Q: How can a binder grip a site that mixes exposed strand backbone, which needs hydrogen-bond partners, with aromatic and charged side chains? The target is a putative bacterial acetyltransferase and the binder is a nanobody, numbered sequentially rather than by antibody convention.

Target: METEVFERYIDLKKPFVATDGERILGYSDLQPDGLIDHFYCHHQFQGQGVGRALMNVIHEKAIEMSLPKLYSYVSITAKPFYHHFGFNIVRENEANVRGVGLKNFLMEKEIG

Starting nanobody: QVQLQESGGGLVQAGGSLRLSCAASGRTSEIAIVGWFRKAPGKEREFVAAIILRSDSTYYADSVKGRFAFSRDNAKNTVYLQMNSLKPEDTAVYYCVAVVFDGGGGSGGIAYDYWGQGTQVTVSS

In silico complex, binder last:
Amino acid sequence: METEVFERYIDLKKPFVATDGERILGYSDLQPDGLIDHFYCHHQFQGQGVGRALMNVIHEKAIEMSLPKLYSYVSITAKPFYHHFGFNIVRENEANVRGVGLKNFLMEKEIG
Amino acid sequence: QVQLQESGGGLVQAGGSLRLSCAASGRTSEIAIVGWFRKAPGKEREFVAAIILRSDSTYYADSVKGRFAFSRDNAKNTVYLQMNSLKPEDTAVYYCVAVVFDGGGGSGGIAYDYWGQGTQVTVSS
């Protein structure tokens, strides 16, 4: 499977879209301050390198932007994935999702 | 949890135009991405275009760039694909897809897709 990643080059808040040409496999972004605000992989394509492809593009962009670190508020289930890419938990956090408090984790990675 | 209804397909002469519609119902506030794919006989399904609803960022396959354009009507939960300068090679069944994210309160979540049944576009030479 060959995965392509799309980006809007003009705006530093641009999202990344991954596709194999037959469906949309994943989506992510990188904000100017180093925040990964969104990171999602298709439920049927877990463990097939989509997340790695998106994370690689994020790291390439972060280096291009000279960012000192990356950070994200990471879901419980994604902690091992972010840890694999060198992120560490800084603290627990609670998000309000449609009136429900859901635990997540502030995770960070030093780039420089 | 999301249902899509495509419309606007039909028969058109080369050089003509069509506007496809993708009307969404159900849990439409959860839709993050709307995309179009197409399938021609004897070919694999291929990406045509996508729009990120939060930012209005758009993506187009090289074969349609400059000829196809998104617009939308949020009040009707409908996304449109304007197809101009149509070529016989654009003949296909066009499928709308809605992508919904479930992040569990954070990044690193799962994406789900919901597909329409398709609308036929036929471009005669």
């Amino acid at each position: 499977m060959e995965t392509e990643v799309f980006e809007r080059y003009i705006d530093l808040k641009k999202p990344f879209v991954a596709t194999d040409g037959e469906r949309i496999l994943g989506y992510s972004d990188l904000q100017p301050d180093g925040l990964i605000d969104h990171f999602y992989c298709h439920h049927q394509f877990q463990g097939q390198g989509v997340g790695r492809a998106l994370m690689n593009v994020i790291h390439e962009k972060a280096i291009e932007m000279s960012l000192p670190k990356l950070y994200s508020y990471v879901s419980i289930t994604a902690k091992p994935f972010y840890h694999h890419f060198g992120f560490n938990i800084v603290r627990e956090n609670e998000a309000n999702v449609r009136g429900v408090g859901l635990k997540n984790f502030l995770m960070e990675k030093e780039i420089g | 949890q999301v249902q899509l209804q495509e419309s606007g397909g039909g028969l058109v002469q080369a050089g003509g135009s069509l506007r496809l519609s993708c009307a969404a119902s159900g849990r439409t506030s959860e839709i993050a991405i709307v995309g179009w794919f197409r399938k021609a006989p004897g070919k694999e399904r291929e990406f045509v275009a996508a729009i990120i609803l939060r930012s209005d960022s758009t993506y187009y396959a090289d074969s349609v760039k400059g000829r196809f354009a998104f617009s939308r009507d949020n009040a009707k939960n409908t996304v449109y694909l304007q197809m101009n300068s149509l070529k016989p090679e654009d003949t296909a069944v066009y499928y709308c897809v809605a992508v919904v994210f479930d992040g569990g309160g954070g990044s690193g979540g799962i994406a789900y897709d919901y597909w329409g049944q398709g609308t036929q576009v036929t471009v005669s030479s």

A: Polar groups need partners when they lose water, while hydrophobic surfaces need cover. Every binding outcome here is computed from the interface of a predicted structure, and nothing is measured. Each mutant is compared with the template, the best design so far. Edited residues are the binder's, and their partners are the target's.

Q: What do F101->H and S107->I do in CDR3?

A: F101 lies against Y27 and Y40, and S107 hydrogen-bonds to S72 and Y82. The pair is predicted to diminish binding. H101 loses Y27, while I107 meets D37, H38 and F39 but lacks the hydroxyl, a likely cost.

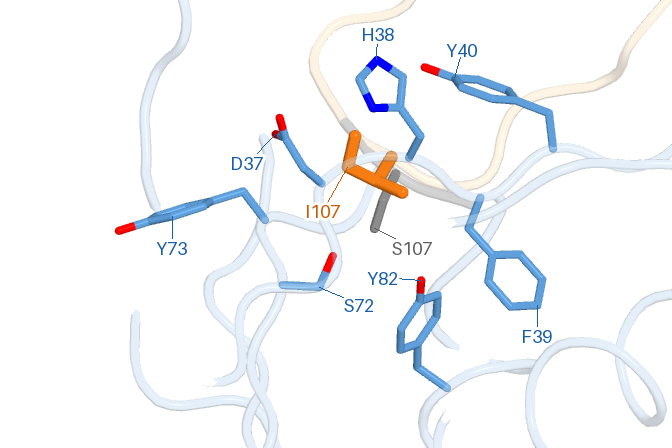
S107->I, old side chain gray and new orange, with target S72, Y82 and F39 in blue. Each close-up shows one of several predicted models, with close polar atoms joined by dashes; only those that persist from model to model count as bonds in the text.

Q: And I52->V with A111->L?

A: I52 in CDR2 touches Y27; A111 in CDR3 pairs its backbone with C41 and H43. This mutant is expected to enhance affinity and becomes the template. V52 adds P15, and L111 keeps the pairing while covering G26, Y40, C41 and H42. That hydrophobic burial may explain the gain, though neither edit is isolated.

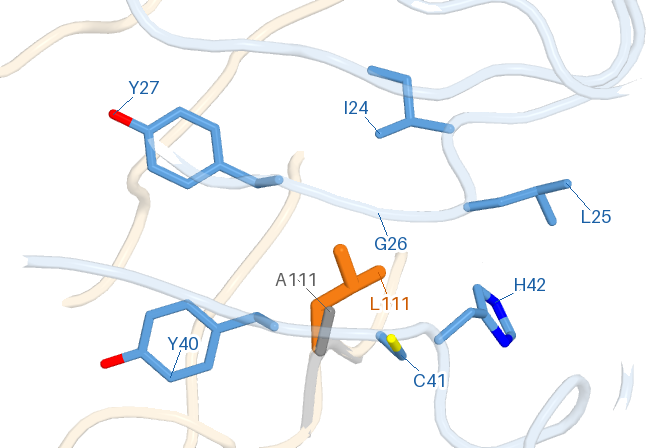
A111->L with target G26, Y40, C41 and H42.

Q: What about S57->W and D102->E?

A: S57 in CDR2 rests on P15, and D102 in CDR3 grazes Y40. Predicted binding is about the same, so the template stays. W57 adds D11 and K14, perhaps offset as binder V52 loses P15 and binder R54 its hydrogen bond to H38.

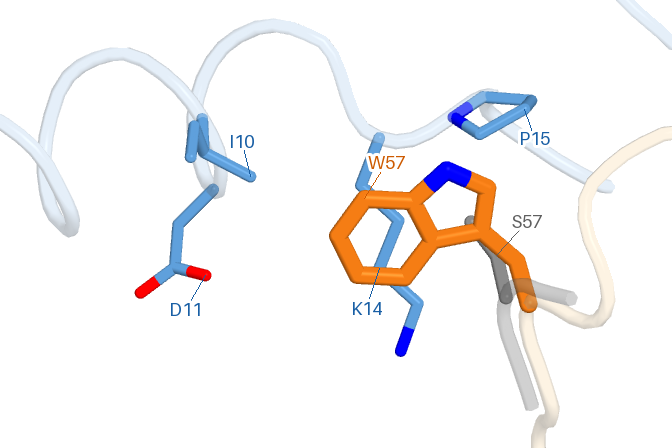
S57->W with target D11, K14 and P15.

Q: And S57->H with G103->K?

A: S57 contacts P15, while G103 in CDR3 skims Y40 and S75. Expected affinity hardly moves. H57 adds K14, K103 finds no firm partner, and the same binder V52 and R54 contacts disappear, so gain and loss may cancel.

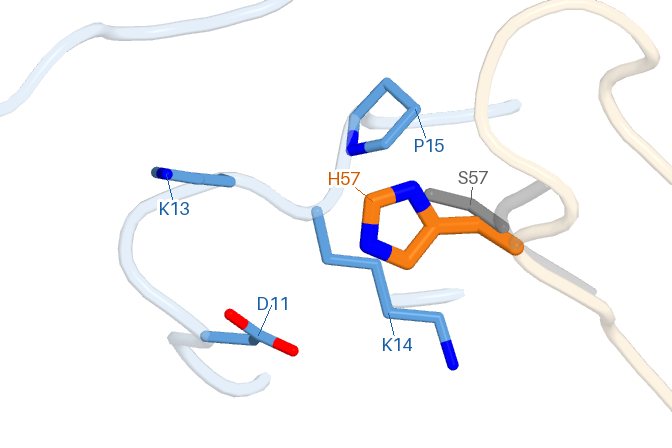
S57->H with target K14 and P15.

Q: How do G105->Y and L111->G fare in CDR3?

A: The G105 backbone bonds to N104, and L111 covers G26 and Y40 through H42. Together the edits are predicted to diminish binding sharply. Y105 trades its bond for V97 and L102 contacts. G111 retains only backbone pairing, so lost side-chain burial probably contributes.

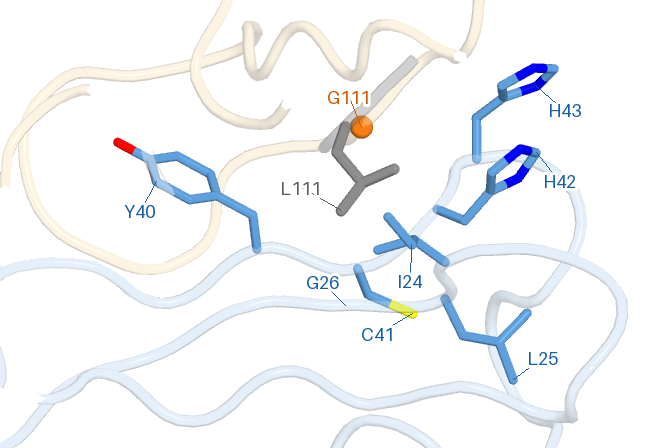
L111->G with target G26, Y40 and H42.

Q: What follows from Y59->L and S107->M?

A: Y59 in CDR2 touches K14, P15 and V17 and bonds to the P15 backbone. S107 bonds to S72, Y73, S75 and Y82. The edits are expected to reduce affinity. L59 meets R8 and V17, and M107 meets F39 and A78, apparently poor compensation for those hydrogen bonds.

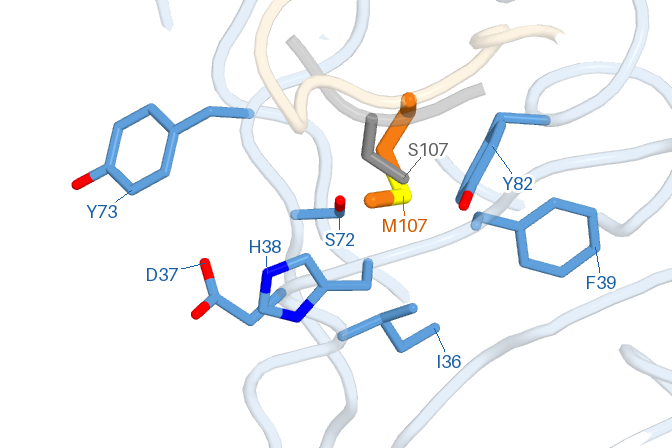
S107->M with target F39, S72 and Y82.

Q: Take S55->F in CDR2 with F101->Y, G103->R and G104->A in CDR3.

A: F101 sits against Y27 and Y40; the others only brush the target. This set is predicted to diminish binding. Yet F55 contacts P15, Y101 bonds to H38, and R103 forms a salt bridge with D37. Binder Y59 loses packing against P15 and binder L111 against H42, which may outweigh those gains.

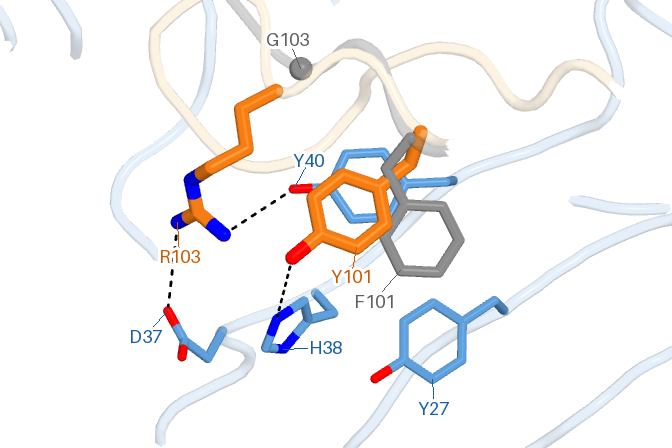
F101->Y and G103->R with target D37, H38 and Y40.

Q: What happens with Y59->S, D102->I, S107->D and G109->D?

A: Y59 covers the P15 patch, D102 grazes Y40, S107 bonds to S72 and Y82, and G109 pairs its backbone with F39 and C41. The combination is expected to reduce affinity greatly, and the binder shifts on the target. D109 keeps its pairing and meets Y40, but S59 has no lasting contact and D107 merely skims F39. Losing both the aromatic cover and the serine's bonds is a plausible cause.

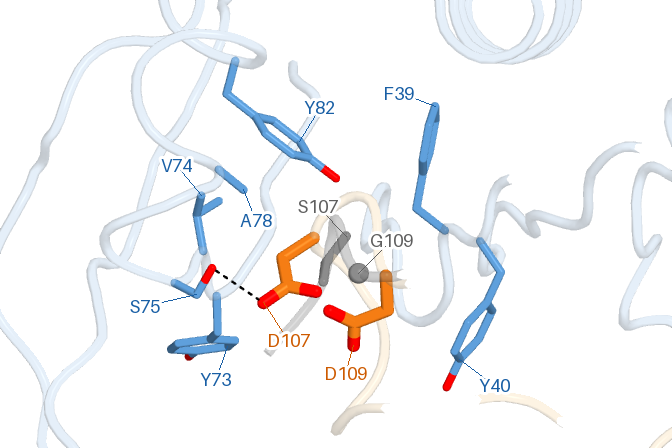
S107->D and G109->D with target F39, Y40 and Y82.

Q: What if F101->Y comes with G104->R, G106->A and I110->L, all in CDR3?

A: F101 touches Y27 and Y40, I110 touches H43, and both glycines make glancing contacts. Affinity is expected to hold roughly level. A106 bonds to Y40 through its backbone and L110 adds Q46, but Y101 loses Y27 and binder L111 loses H42, possibly an even trade.

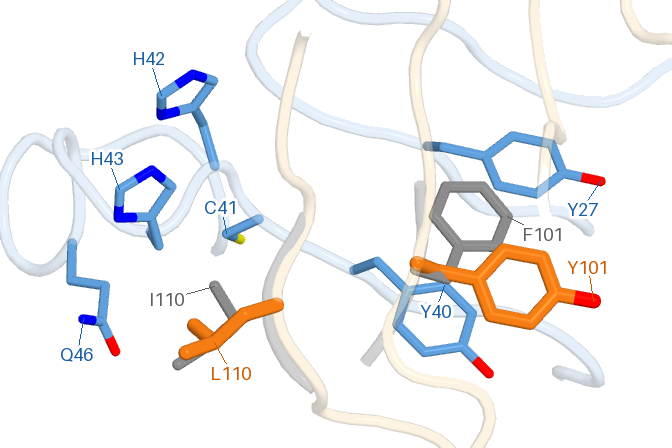
I110->L and F101->Y with target Y27, Y40, H43 and Q46.

Q: And R54->Y, S55->T, D102->R and D113->K?

A: R54 in CDR2 bonds to H38, while S55 and D102 sit at the fringe. D113 in CDR3 forms a salt bridge with R23 and bonds to H42. These edits are predicted to diminish binding severely, and the binder can no longer be placed reliably. New contacts are unknown, but a lysine facing R23 could turn attraction into repulsion.

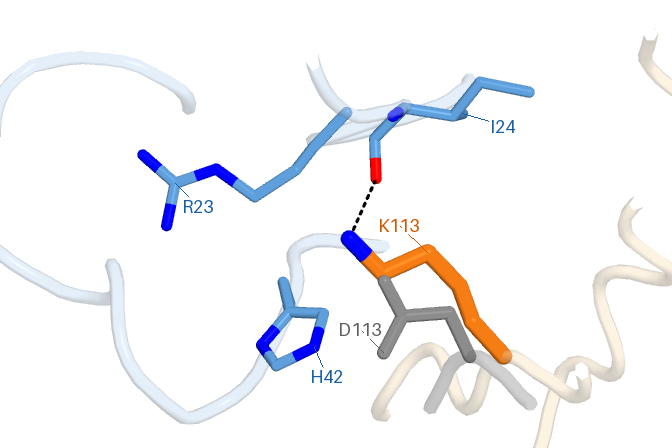
D113->K with target R23, I24 and H42.

Q: How about D102->E with I110->S?

A: D102 brushes Y40, and I110 leans on H43. The pair is predicted to boost binding, and both edits join the template. E102 still only brushes Y40 and S110 still meets H43, so the contacts do not explain the gain.

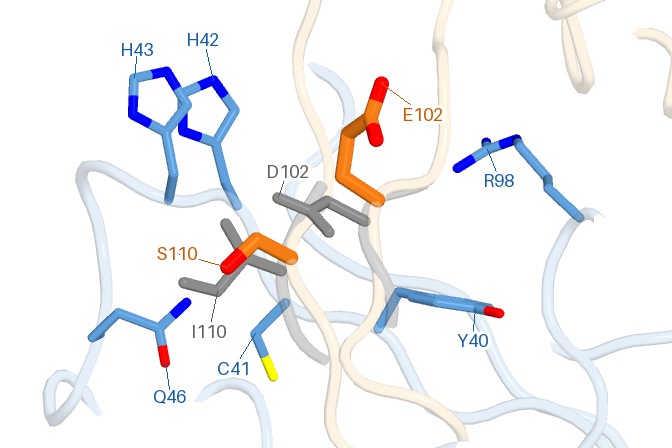
I110->S and D102->E with target Y40, H43 and Q46.

Q: What comes of I33->Y, V52->I, S55->I and L111->S?

A: I33 in CDR1 touches Y27, V52 touches P15 and Y27, S55 has no stable partner, and L111 covers G26 and Y40 through H42. Expect this set to reduce affinity steeply; no dependable complex emerges. Serine probably leaves the leucine's patch uncovered, though larger side chains near Y27 might also crowd the interface.

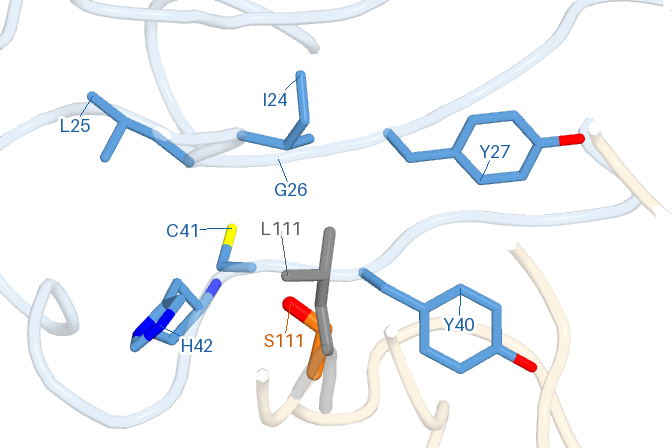
L111->S with target G26, Y40, C41 and H42.

Q: And Y59->L with D113->R?

A: Y59 lies against F6, K14, P15 and V17, and D113 engages R23 and H42. The two edits are predicted to diminish binding drastically, leaving the binder's position uncertain. Arginine would put like charge beside R23, and leucine cannot supply the hydroxyl for the P15 backbone, so both may hurt.

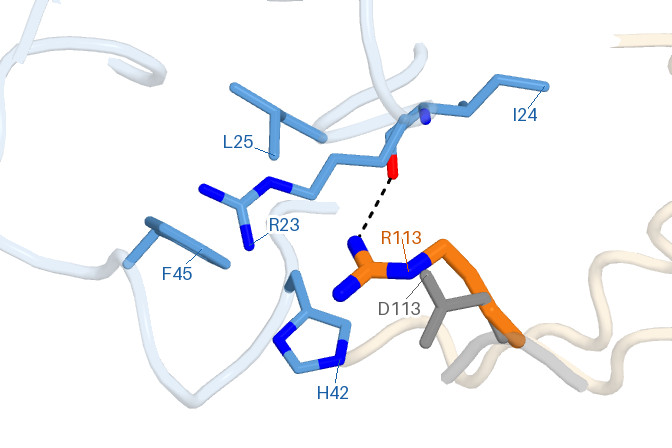
D113->R with target R23, I24 and H42.

Q: What about G104->W, S107->I, Y112->T and D113->Q in CDR3?

A: G104 makes only light contacts, S107 bonds to S72 and Y82, Y112 rests on H43, and D113 pairs with R23. This mutant is expected to reduce affinity by a wide margin. W104 gains little, I107 meets F39, V74 and Y82 without hydrogen bonds, and T112 loses H43. Q113 bonds to the I24 backbone but forms no salt bridge. Backbone bonds from binder G105, G109 and L111 also break, suggesting a poorly seated loop.

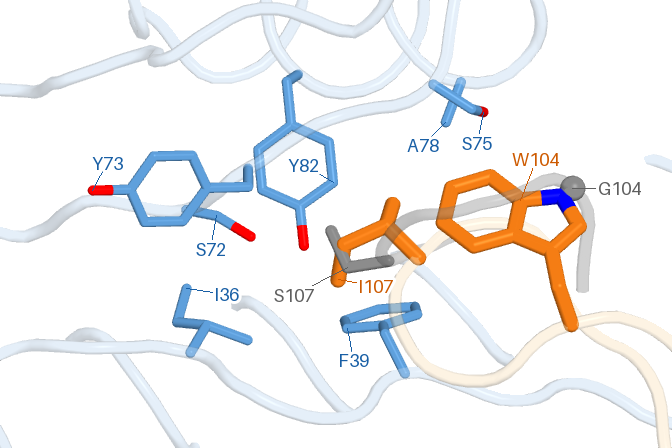
S107->I and G104->W with target F39, S72, S75 and Y82.

Q: Consider S57->T, F101->Y, G104->Q and L111->N.

A: S57 touches K14 and P15, F101 touches Y27 and Y40, G104 skims the surface, and L111 spans G26 and Y40 through H42. The set is predicted to diminish binding markedly. T57 swaps K14 for R8, Y101 loses Y27, and Q104 bonds to T77. N111 bonds to the C41 and H42 backbone but leaves G26. Added hydrogen bonds may be no substitute for hydrophobic cover here.

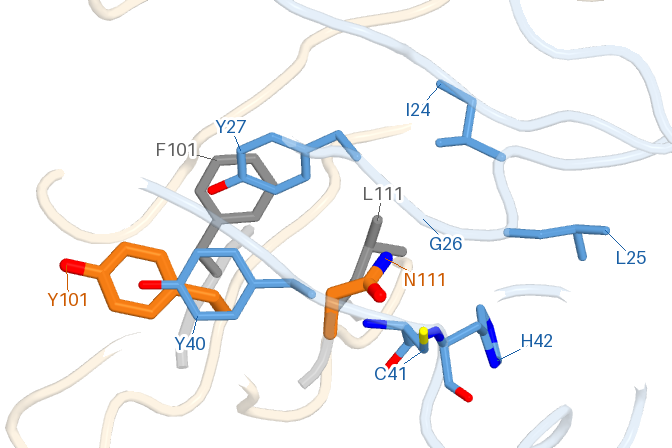
L111->N and F101->Y with target G26, Y27, Y40 and H42.

Q: And A32->D, S55->G, S57->W and G103->A?

A: A32 in CDR1 and S55 lack lasting contacts, S57 touches K14 and P15, and G103 grazes Y40. Together the edits are expected to enhance affinity, and all are kept. W57 spreads over D11, K13, K14 and P15, while the others have no steady partner. The broad ring may help, but it brings no gain in the earlier mutant, where binder V52 and R54 lose contacts that survive here. Context seems to matter.

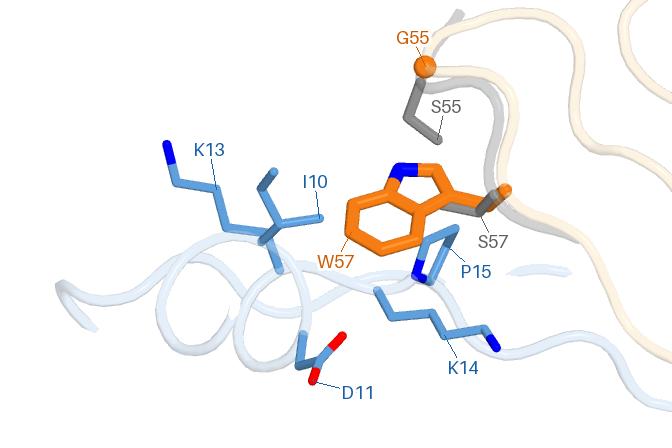
S57->W and S55->G with target D11, K13, K14 and P15.

Q: What do Y59->W, V99->A, G109->W and D113->Y do?

A: Y59 covers K14, P15 and V17, V99 in CDR3 touches I24, G109 pairs with F39 and C41, and D113 engages R23 and H42. They are predicted to diminish binding heavily once edited, with no trustworthy arrangement of the complex. Bulk at the paired strand and the missing negative charge are plausible causes, but cannot be separated.

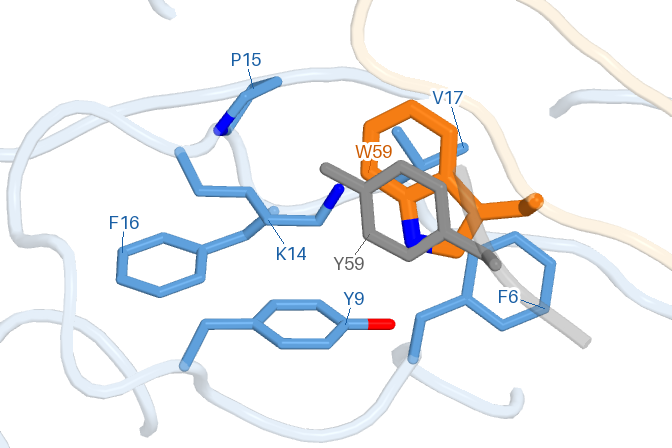
Y59->W with target F6, K14, P15 and V17.

Q: Which design is best overall?

A: The template carrying A32->D, I52->V, S55->G, S57->W, D102->E, G103->A, I110->S and A111->L. Together these are predicted to boost binding greatly over the start.

Final nanobody: QVQLQESGGGLVQAGGSLRLSCAASGRTSEIDIVGWFRKAPGKEREFVAAIVLRGDWTYYADSVKGRFAFSRDNAKNTVYLQMNSLKPEDTAVYYCVAVVFEAGGGSGGSLYDYWGQGTQVTVSS

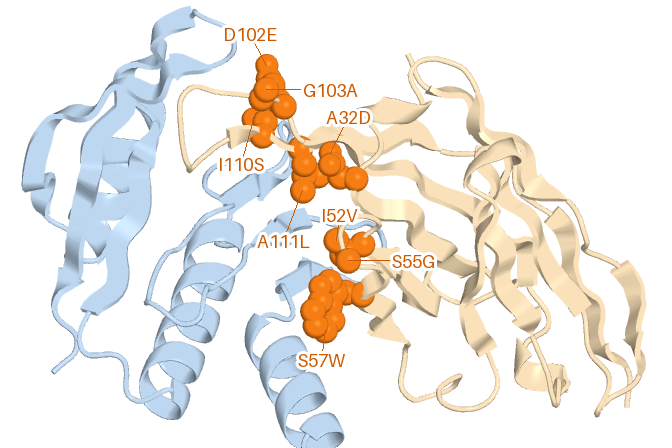
The final complex, target pale blue and binder pale orange, with side chains that differ from the start as orange spheres.

Q: So what does this target want from a binder?

A: The predictions favor a CDR3 whose backbone pairs with target F39, C41 and H43 through binder G108, G109 and L111. They favor a small hydroxyl at 107 for target S72 and Y82, a hydrophobic leucine at 111, and a negative charge at 113 facing target R23. Aromatics supply cover: binder F101 on target Y27 and Y40, and binder Y59, with W57 in a suitable context, around target P15. Binder framework residues F37, R45, F47 and W115 add contacts around target G21 through I24.

They disfavor mutants with bulky or charged residues at 107, glycine or polar residues at 111, no acid at 113, or no tyrosine at 59. Since every mutant combines edits, each of these preferences remains an inference.